Side-chain changes in a minibinder against a glycosyltransferase

Our target is a glycosyltransferase from Gammaproteobacteria: MSTALLVFSKAPVAGAVKTRLIPALGAQGAARLQQRMTRWMVKEAVASGVGEVTLCCAPDCTHPDFQQLQQMGVRLQQQHVGDIGQRMSLAIDQALQQYSSVILMGCDCPQLDRERLQQVDQALQQVEVVLLPAEDGGYVLIAMRGSLPQLFEGIDWSSERVMTQTEAVLNQHGVSWKALPTVTDIDRPEDLINVPKAWLDE

We start from this minibinder of 73 residues: METPEEALNRLIMAYAAYVEASEDGDEEAREEARRRFREQAEYIKANPELLRGAPFNLKYLEKMEEQGPGDRW

Co-folded model of the target and the binder:
């Protein structure tokens, strides 16, 4: 049984990432945090031993920080075009052509370590879909054993209802699923209490 | 007189506002932020020496304009 780990990340360009943190960190500080969180997520994904890791880059793979991460044993792939639902659905379906299951995640959750990824993999042996909810009403990770493009259609991605709407689609299609305990992603200045202080150093 | 650093910071902050409005899903705010960003991008494209020392080059700036900011992922 084989698993693909897909890590989605935006290039750590000042002004382009973690913009709500700019008042606290400056534009370059926010970009530096993005770079460090991406590196950490890739490191944990590889160390988890769960499967083969691909870094899914936005807007493309050319940023030097992405190129450096290949040294950690990951493939680079440009994200597809479209909204986040379309990009996730296409990436998952592409990976399922070669792997039995897929775990897709962002880089915004410092609690999503190698042990948590192993727990996701274990849960995916019992159900078809595993979700890791975020406190804001979204999720930081989705894992699937089969294609279900409908899961990414009709979702209000900028809202607090993403998890609720996703659960409704899963139930409507009779898909077995599990949500693991809710986590906090890093988006706003108050979330910085959850970031290791070493990641905020210059 | 405006320094290169001041012009670049104005571009970066305009793009950051465009990113935030896009992530919020506020169509009206997004269009206003896009317009402001494009004004700064046009200024920089007319004066590309201002990107010396910037965290991105002219090719990347053009990509920022074409694709827009998208979302957090």
């Amino acid at each position: 049984m084989s698993t693909a780990l897909l890590v989605f990340s935006k290039a750590p360009v000042a002004g382009a990432v973690k913009t709500r943190l700019i008042p606290a960190l400056g534009a370059q500080g926010a970009a530096r945090l993005q770079q460090r969180m991406t590196r950490w997520m890739v490191k944990e994904a590889v160390a988890s031993g769960v499967g083969e890791v691909t870094l899914c880059c936005a807007p493309d793979c050319t940023h030097p920080d992405f190129q450096q991460l290949q040294q950690m044993g990951v493939r680079l792939q440009q994200q597809h075009v479209g909204d986040i639902g379309q990009r996730m659905s296409l990436a998952i379906d592409q990976a399922l052509q070669q792997y039995s299951s897929v775990i897709l995640m962002g880089c915004d959750c410092p609690q999503l370590d190698r042990e948590r990824l192993q727990q996701v993999d274990q849960a995916l042996q019992q159900v078809e879909v595993v979700l890791l909810p975020a406190e804001d009403g979204g999720y930081v990770l989705i894992a699937m054993r089969g294609s279900l493009p409908q899961l990414f259609e009709g979702i209000d991605w900028s809202s607090e209802r993403v998890m609720t709407q996703t659960e409704a689609v899963l139930n409507q299609h009779g898909v077995s699923w599990k949500a693991l305990p809710t986590v906090t992603d890093i988006d706003r200045p108050e979330d910085l209490i959850n970031v290791p202080k070493a990641w905020l150093d210059e | 007189m405006e320094t290169p650093e001041e012009a670049l910071n104005r571009l970066i902050m305009a793009y950051a506002a465009y990113v935030e409005a896009s992530e919020d899903g506020d169509e009206e705010a997004r269009e206003e932020a896009r317009r402001r960003f494009r004004e700064q991008a046009e200024y920089i494209k007319a004066n590309p020496e201002l990107l010396r020392g910037a965290p991105f080059n002219l090719k990347y700036l053009e990509k920022m304009e074409e694709q827009g900011p998208g979302d957090r992922w």

Along one part of the site, the binder's first helix lies against target G15, A16, T19 and R20. Its fourth helix meets target V13, P59 and D60. Its tail sets R72 among target aspartates and W73 against a hydrophobic group that includes target F8, I84, M88 and L104.

All the structures here are predicted by computer, and the outcomes come from scoring their interfaces, with nothing measured. Each design is made from, and compared with, the best one so far, which we call the parent.

We begin with Y to F at position 15 and Q to Y at position 67. Predicted binding is improved. On the first helix, F15 keeps target A16 but gives up G15. In the tail, Q67 only grazes target P59, whereas Y67 rests against both A58 and P59. The ring's broader surface plausibly helps, though neither change is tested alone. This design becomes the parent.

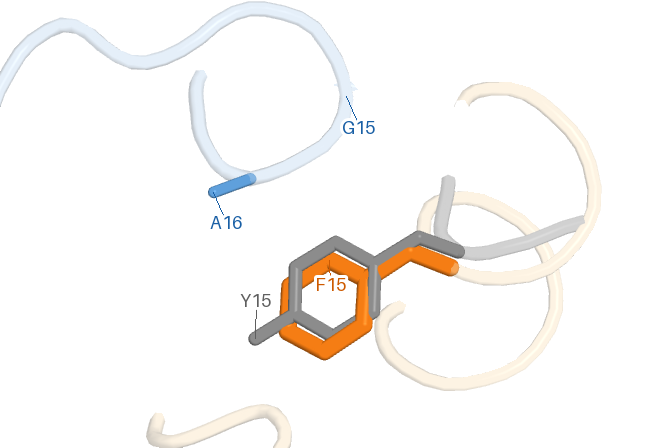
Y to F at position 15 beside target G15 and A16, with the old side chain gray, the new one orange and target residues blue. These views use one predicted model apiece and draw its polar contacts as dashes; the text follows the consensus of the predictions, so the two can differ.

Next come P to A at position 4, K to Y at position 59 and M to L at position 64. The modelled interface improves greatly. None of the old residues holds a steady contact with the target, nor does A4. On the fourth helix, however, Y59 hydrogen bonds to target D60 and L64 settles against target A58 and P59, a good nonpolar match. The changes share the credit, and all are carried forward.

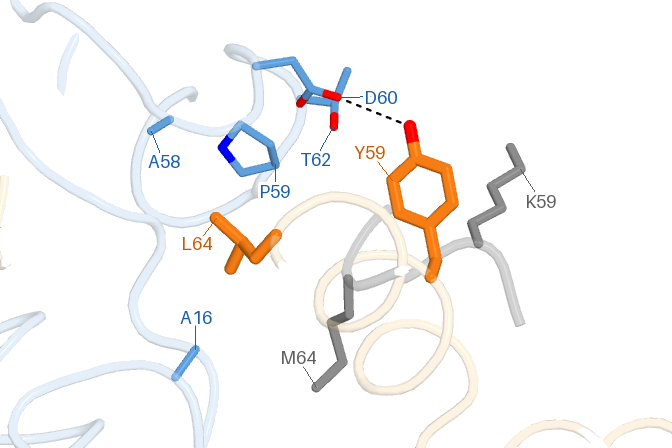
M to L at position 64 and K to Y at position 59, with target A58, P59 and D60.

Now take A to L at position 14, E to D at position 49 and L to F at position 64. Predicted binding is essentially unchanged. Positions 14 and 49 stay out of steady contact. F64 keeps target A58 and P59 and also reaches K10, A11, V13 and A16. There seems to be room for a ring, but the extra contact brings no net gain, so the parent stays.

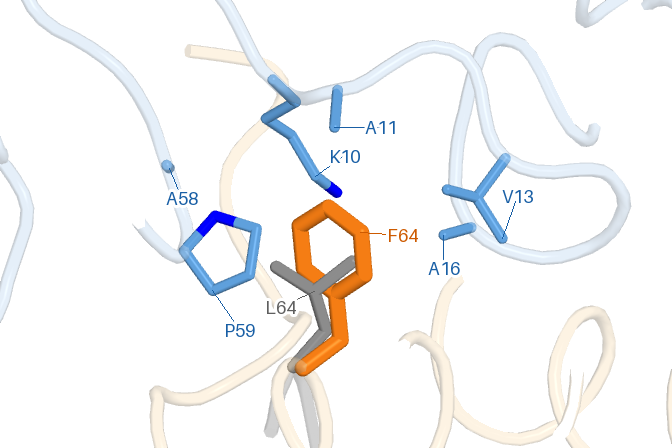
L to F at position 64, among target K10, A11, V13, A16, A58 and P59.

Changing I to W at position 12 is strongly disfavored by the calculation. In the parent, I12 on the first helix leans on target A14. With tryptophan, the binder cannot be placed reliably. The indole may be too bulky for this spot, but we have no trustworthy contacts to confirm it.

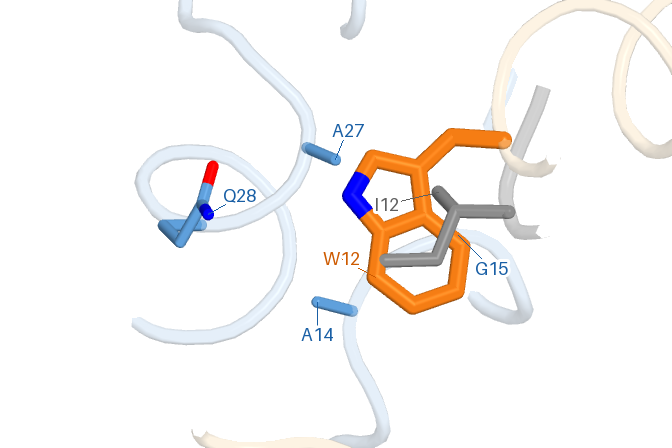
I to W at position 12, near target A14, G15, A27 and Q28.

With K to L at position 63, predicted binding is sharply reduced. K63 lies against target P59, which leucine might seem able to do too, yet no dependable binding arrangement emerges. With target D60 next door, this position may prefer a long, positively charged side chain.

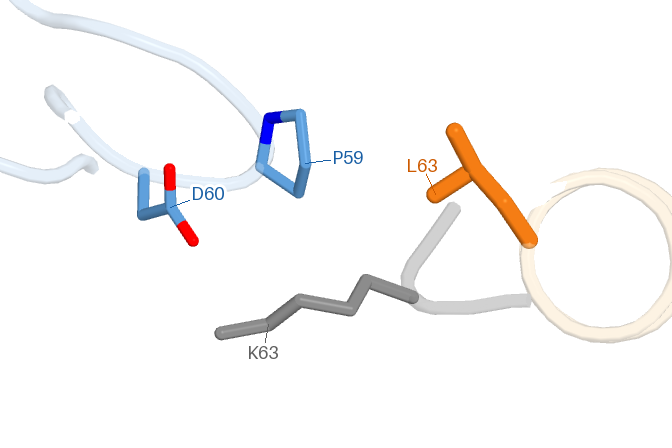
K to L at position 63, beside target P59 and D60.

The next design pairs Y to E at position 60 with Y to M at position 67. It is far inferior by the score. The parent's Y60 touches target V13, P59 and H63 and hydrogen bonds to T62 and the H63 backbone. Its Y67 covers target A58, P59, Q79 and R87. Without both rings, the binder's placement becomes uncertain, and we cannot tell which loss matters more.

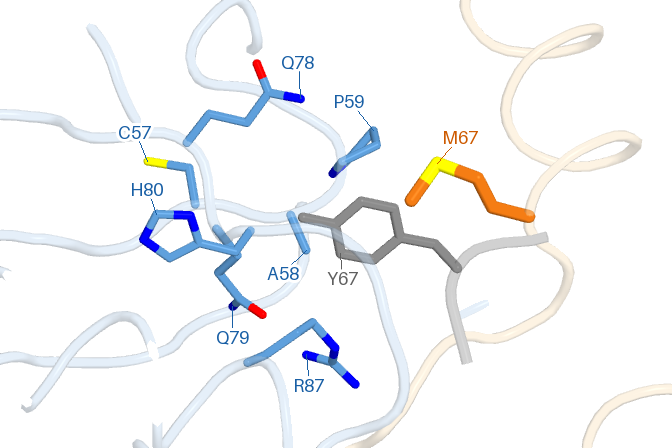
Y to M at position 67, overlaid on the parent's pose, with target A58, P59, Q79 and R87.

Consider F to Y at position 15, Y to K at position 59 and Y to H at position 60. Together they are predicted to impair binding. Y15 still meets target A16, but K59 loses the hydrogen bond to target D60. H60 retains target V13, T62 and H63 while letting go of P59 and the bond to the H63 backbone. Thinner contact with this target loop is a likely cause, and we keep the parent.

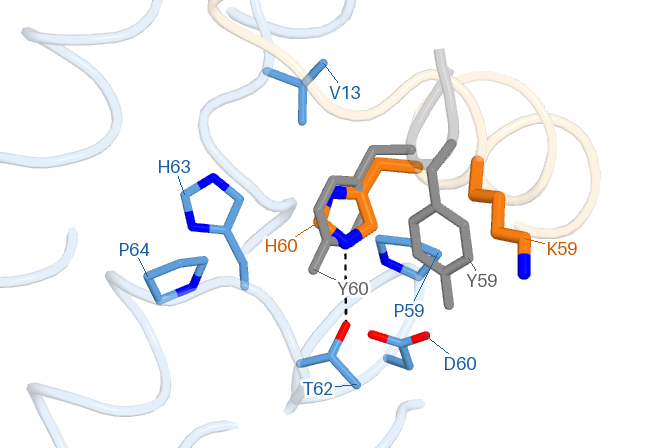
Y to H at position 60 and Y to K at position 59, with target V13, P59, D60, T62 and H63.

For Y to F at position 67 with R to K at position 72, the calculation shows no real preference. F67 covers the same target residues as tyrosine, lacking only the hydrogen bond to the Q79 backbone. K72 preserves the salt bridges to target D136, D185 and D187. The ring at 67 thus appears to matter more than its hydroxyl. Neither change is kept.

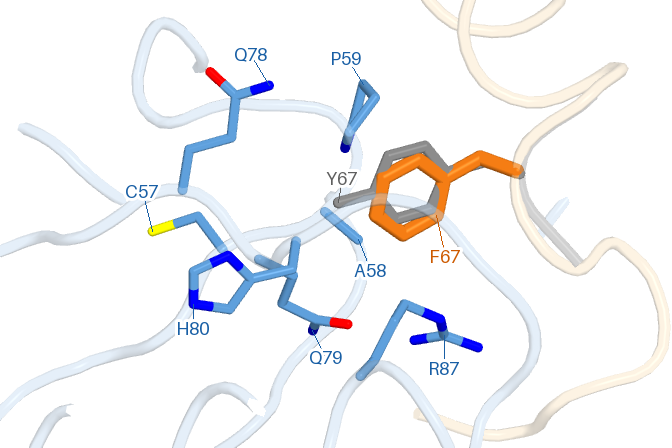
Y to F at position 67, with target A58, P59, Q79 and R87.

We turn to K to R at position 63 and R to E at position 72. The design is about level with the parent by the score, and is not adopted. R63 stays on target P59 and adds a salt bridge to D60. E72 trades its salt bridges for like-charge proximity to target D108, D136, D185 and D187. A gain may offset a loss, or the charge at 72 may matter little; the contacts do not settle it.

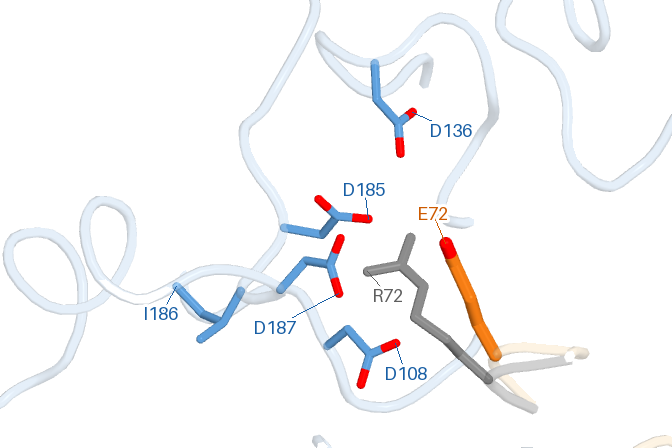
R to E at position 72, near target D108, D136, D185 and D187.

Changing E to R at position 23 is favored by the calculation. On the first helix, E23 forms a salt bridge with target R20. Arginine still lies against R20, despite the like charge, and bridges to target D187 instead. Meanwhile binder E20 picks up a salt bridge to target R20 and a hydrogen bond to T19. The charges seem better paired overall, and this is our new parent.

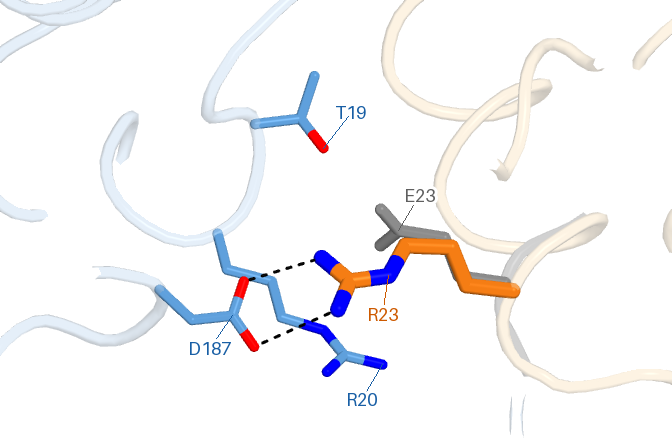
E to R at position 23, with target T19, R20 and D187.

Now we combine R to E at position 23, L to Q at position 64 and Y to R at position 67. The modelled interface deteriorates badly. E23 regains its bridge to target R20 but sits near the negative D187. Polar Q64 only brushes target K10, A58 and P59, where leucine nestles. R67 hydrogen bonds to the target backbone, but of tyrosine's broad packing only P59 remains. Any of these could contribute.

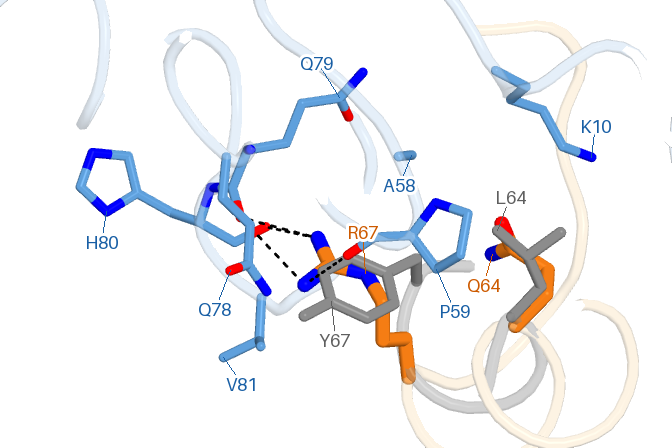
Y to R at position 67 and L to Q at position 64, with the parent overlaid on the new pose, near target K10, A58, P59 and Q79.

On its own, L to M at position 64 greatly reduces predicted binding. Methionine leaves target K10, A58 and P59 and scarcely reaches G15. The binder shifts, with its I12 moving from target A14 to G15 and I22. Hydrophobicity alone is apparently not enough: leucine, and perhaps phenylalanine, may fill this space in a way that slender, flexible methionine does not.

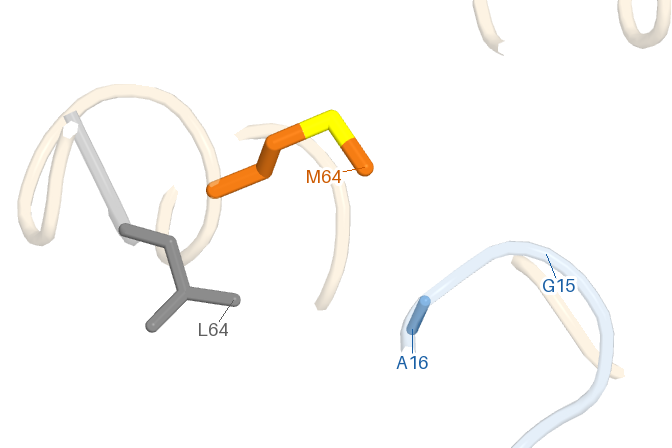
L to M at position 64, with the parent overlaid on the new pose, beside target G15 and A16.

The design with V to F at position 19 is markedly inferior by the score. Binder V19 sits against target T19, while the larger ring merely skims target K10, A16 and T19. Backbone hydrogen bonds also disappear, between binder A16 and target G15 and between binder E66 and target G82. The added bulk probably keeps the helices from seating closely.

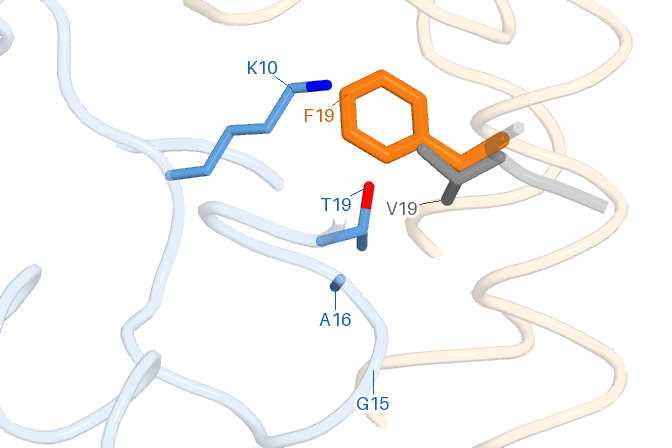
V to F at position 19, with target K10, G15, A16 and T19.

Next are E to N at position 20, K to L at position 63 and L to D at position 64. Predicted binding falls steeply. The changes remove E20's charge pairing with target R20 and put an acid where leucine meets target A58 and P59, and the resulting complex is too uncertain to read. Since L63 was already damaging alone in the previous parent, we learn little about the other two.

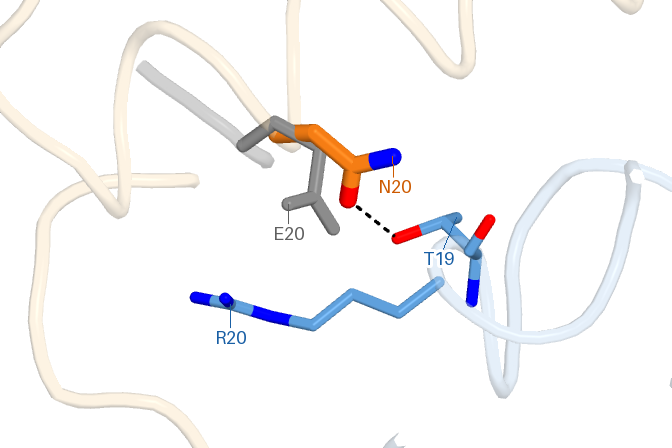
E to N at position 20, beside target T19 and R20.

Changing E to K at position 66 is predicted to impair binding severely. At the end of the fourth helix, E66 touches target V81 and shares a backbone hydrogen bond with G82. The lysine design finds no convincing placement. Lysine could in principle make both contacts, so they do not explain the result.

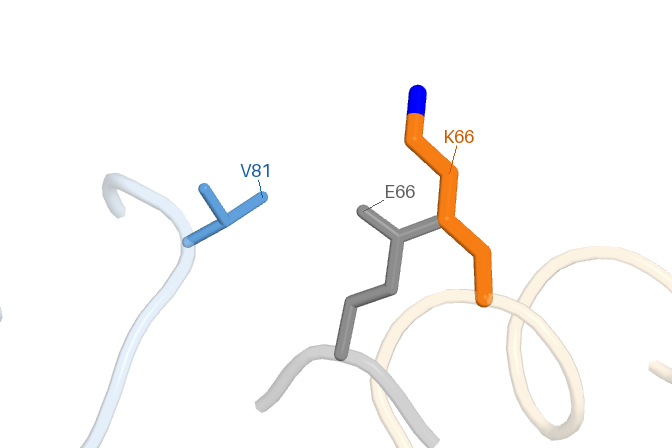
E to K at position 66, overlaid on the parent's pose, next to target V81.

Then we have L to I at position 64, Y to Q at position 67 and D to K at position 71. The calculation heavily disfavors this design and cannot position it with confidence. Isoleucine reshapes the side chain facing target P59, glutamine removes the ring spread over target P59, Q79 and V81, and lysine reverses the charge that pairs with target R87. Each is a plausible cost, but none is isolated.

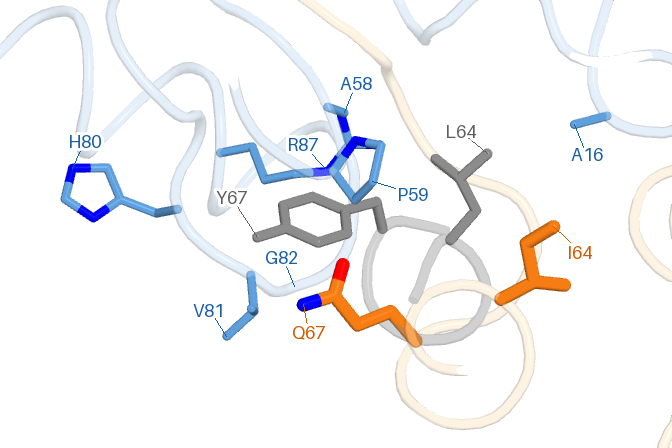
Y to Q at position 67 and L to I at position 64, overlaid on the parent's pose, with target A58, P59, V81 and R87.

The best design overall is the one that introduces R23, and it also carries A4, F15, Y59, L64 and Y67. It is far superior to the start by the score, and its interface is predicted with confidence. Its sequence is: METAEEALNRLIMAFAAYVEASRDGDEEAREEARRRFREQAEYIKANPELLRGAPFNLYYLEKLEEYGPGDRW

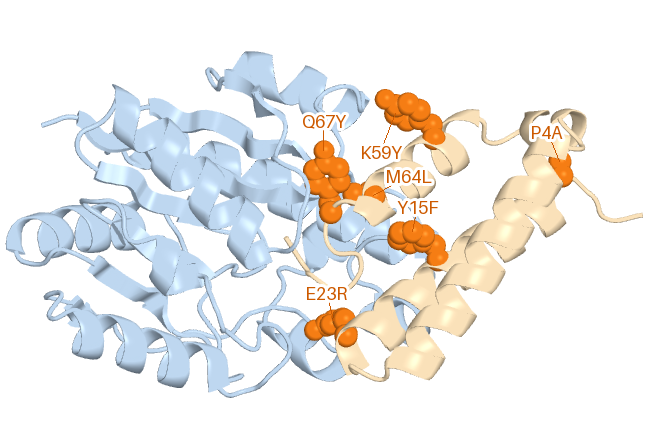
The whole final complex, with the target pale blue, the binder pale orange and side chains that differ from the start as orange spheres.

So what does this target want? On the binder's first helix, the predictions favor moderate-sized nonpolar side chains, I12 and V19, against target A14 and T19. Beside them, they favor acidic E20 and D24 facing target R20, with R23 reaching target D187.

Around target A58 to H63, they favor tyrosines at binder positions 59 and 60, a long positive side chain at 63, leucine or possibly phenylalanine at 64, and an aromatic ring at 67, although the evidence for the rings comes from combined changes. In the tail, D71 pairs with target R87, and W73 fills the hydrophobic patch but is never varied. Position 72 seems more tolerant than its salt bridges suggest.

The clearest things to avoid, each strongly disfavored in the predictions as a single change, are tryptophan at 12, phenylalanine at 19, leucine at 63, methionine at 64 and lysine at 66.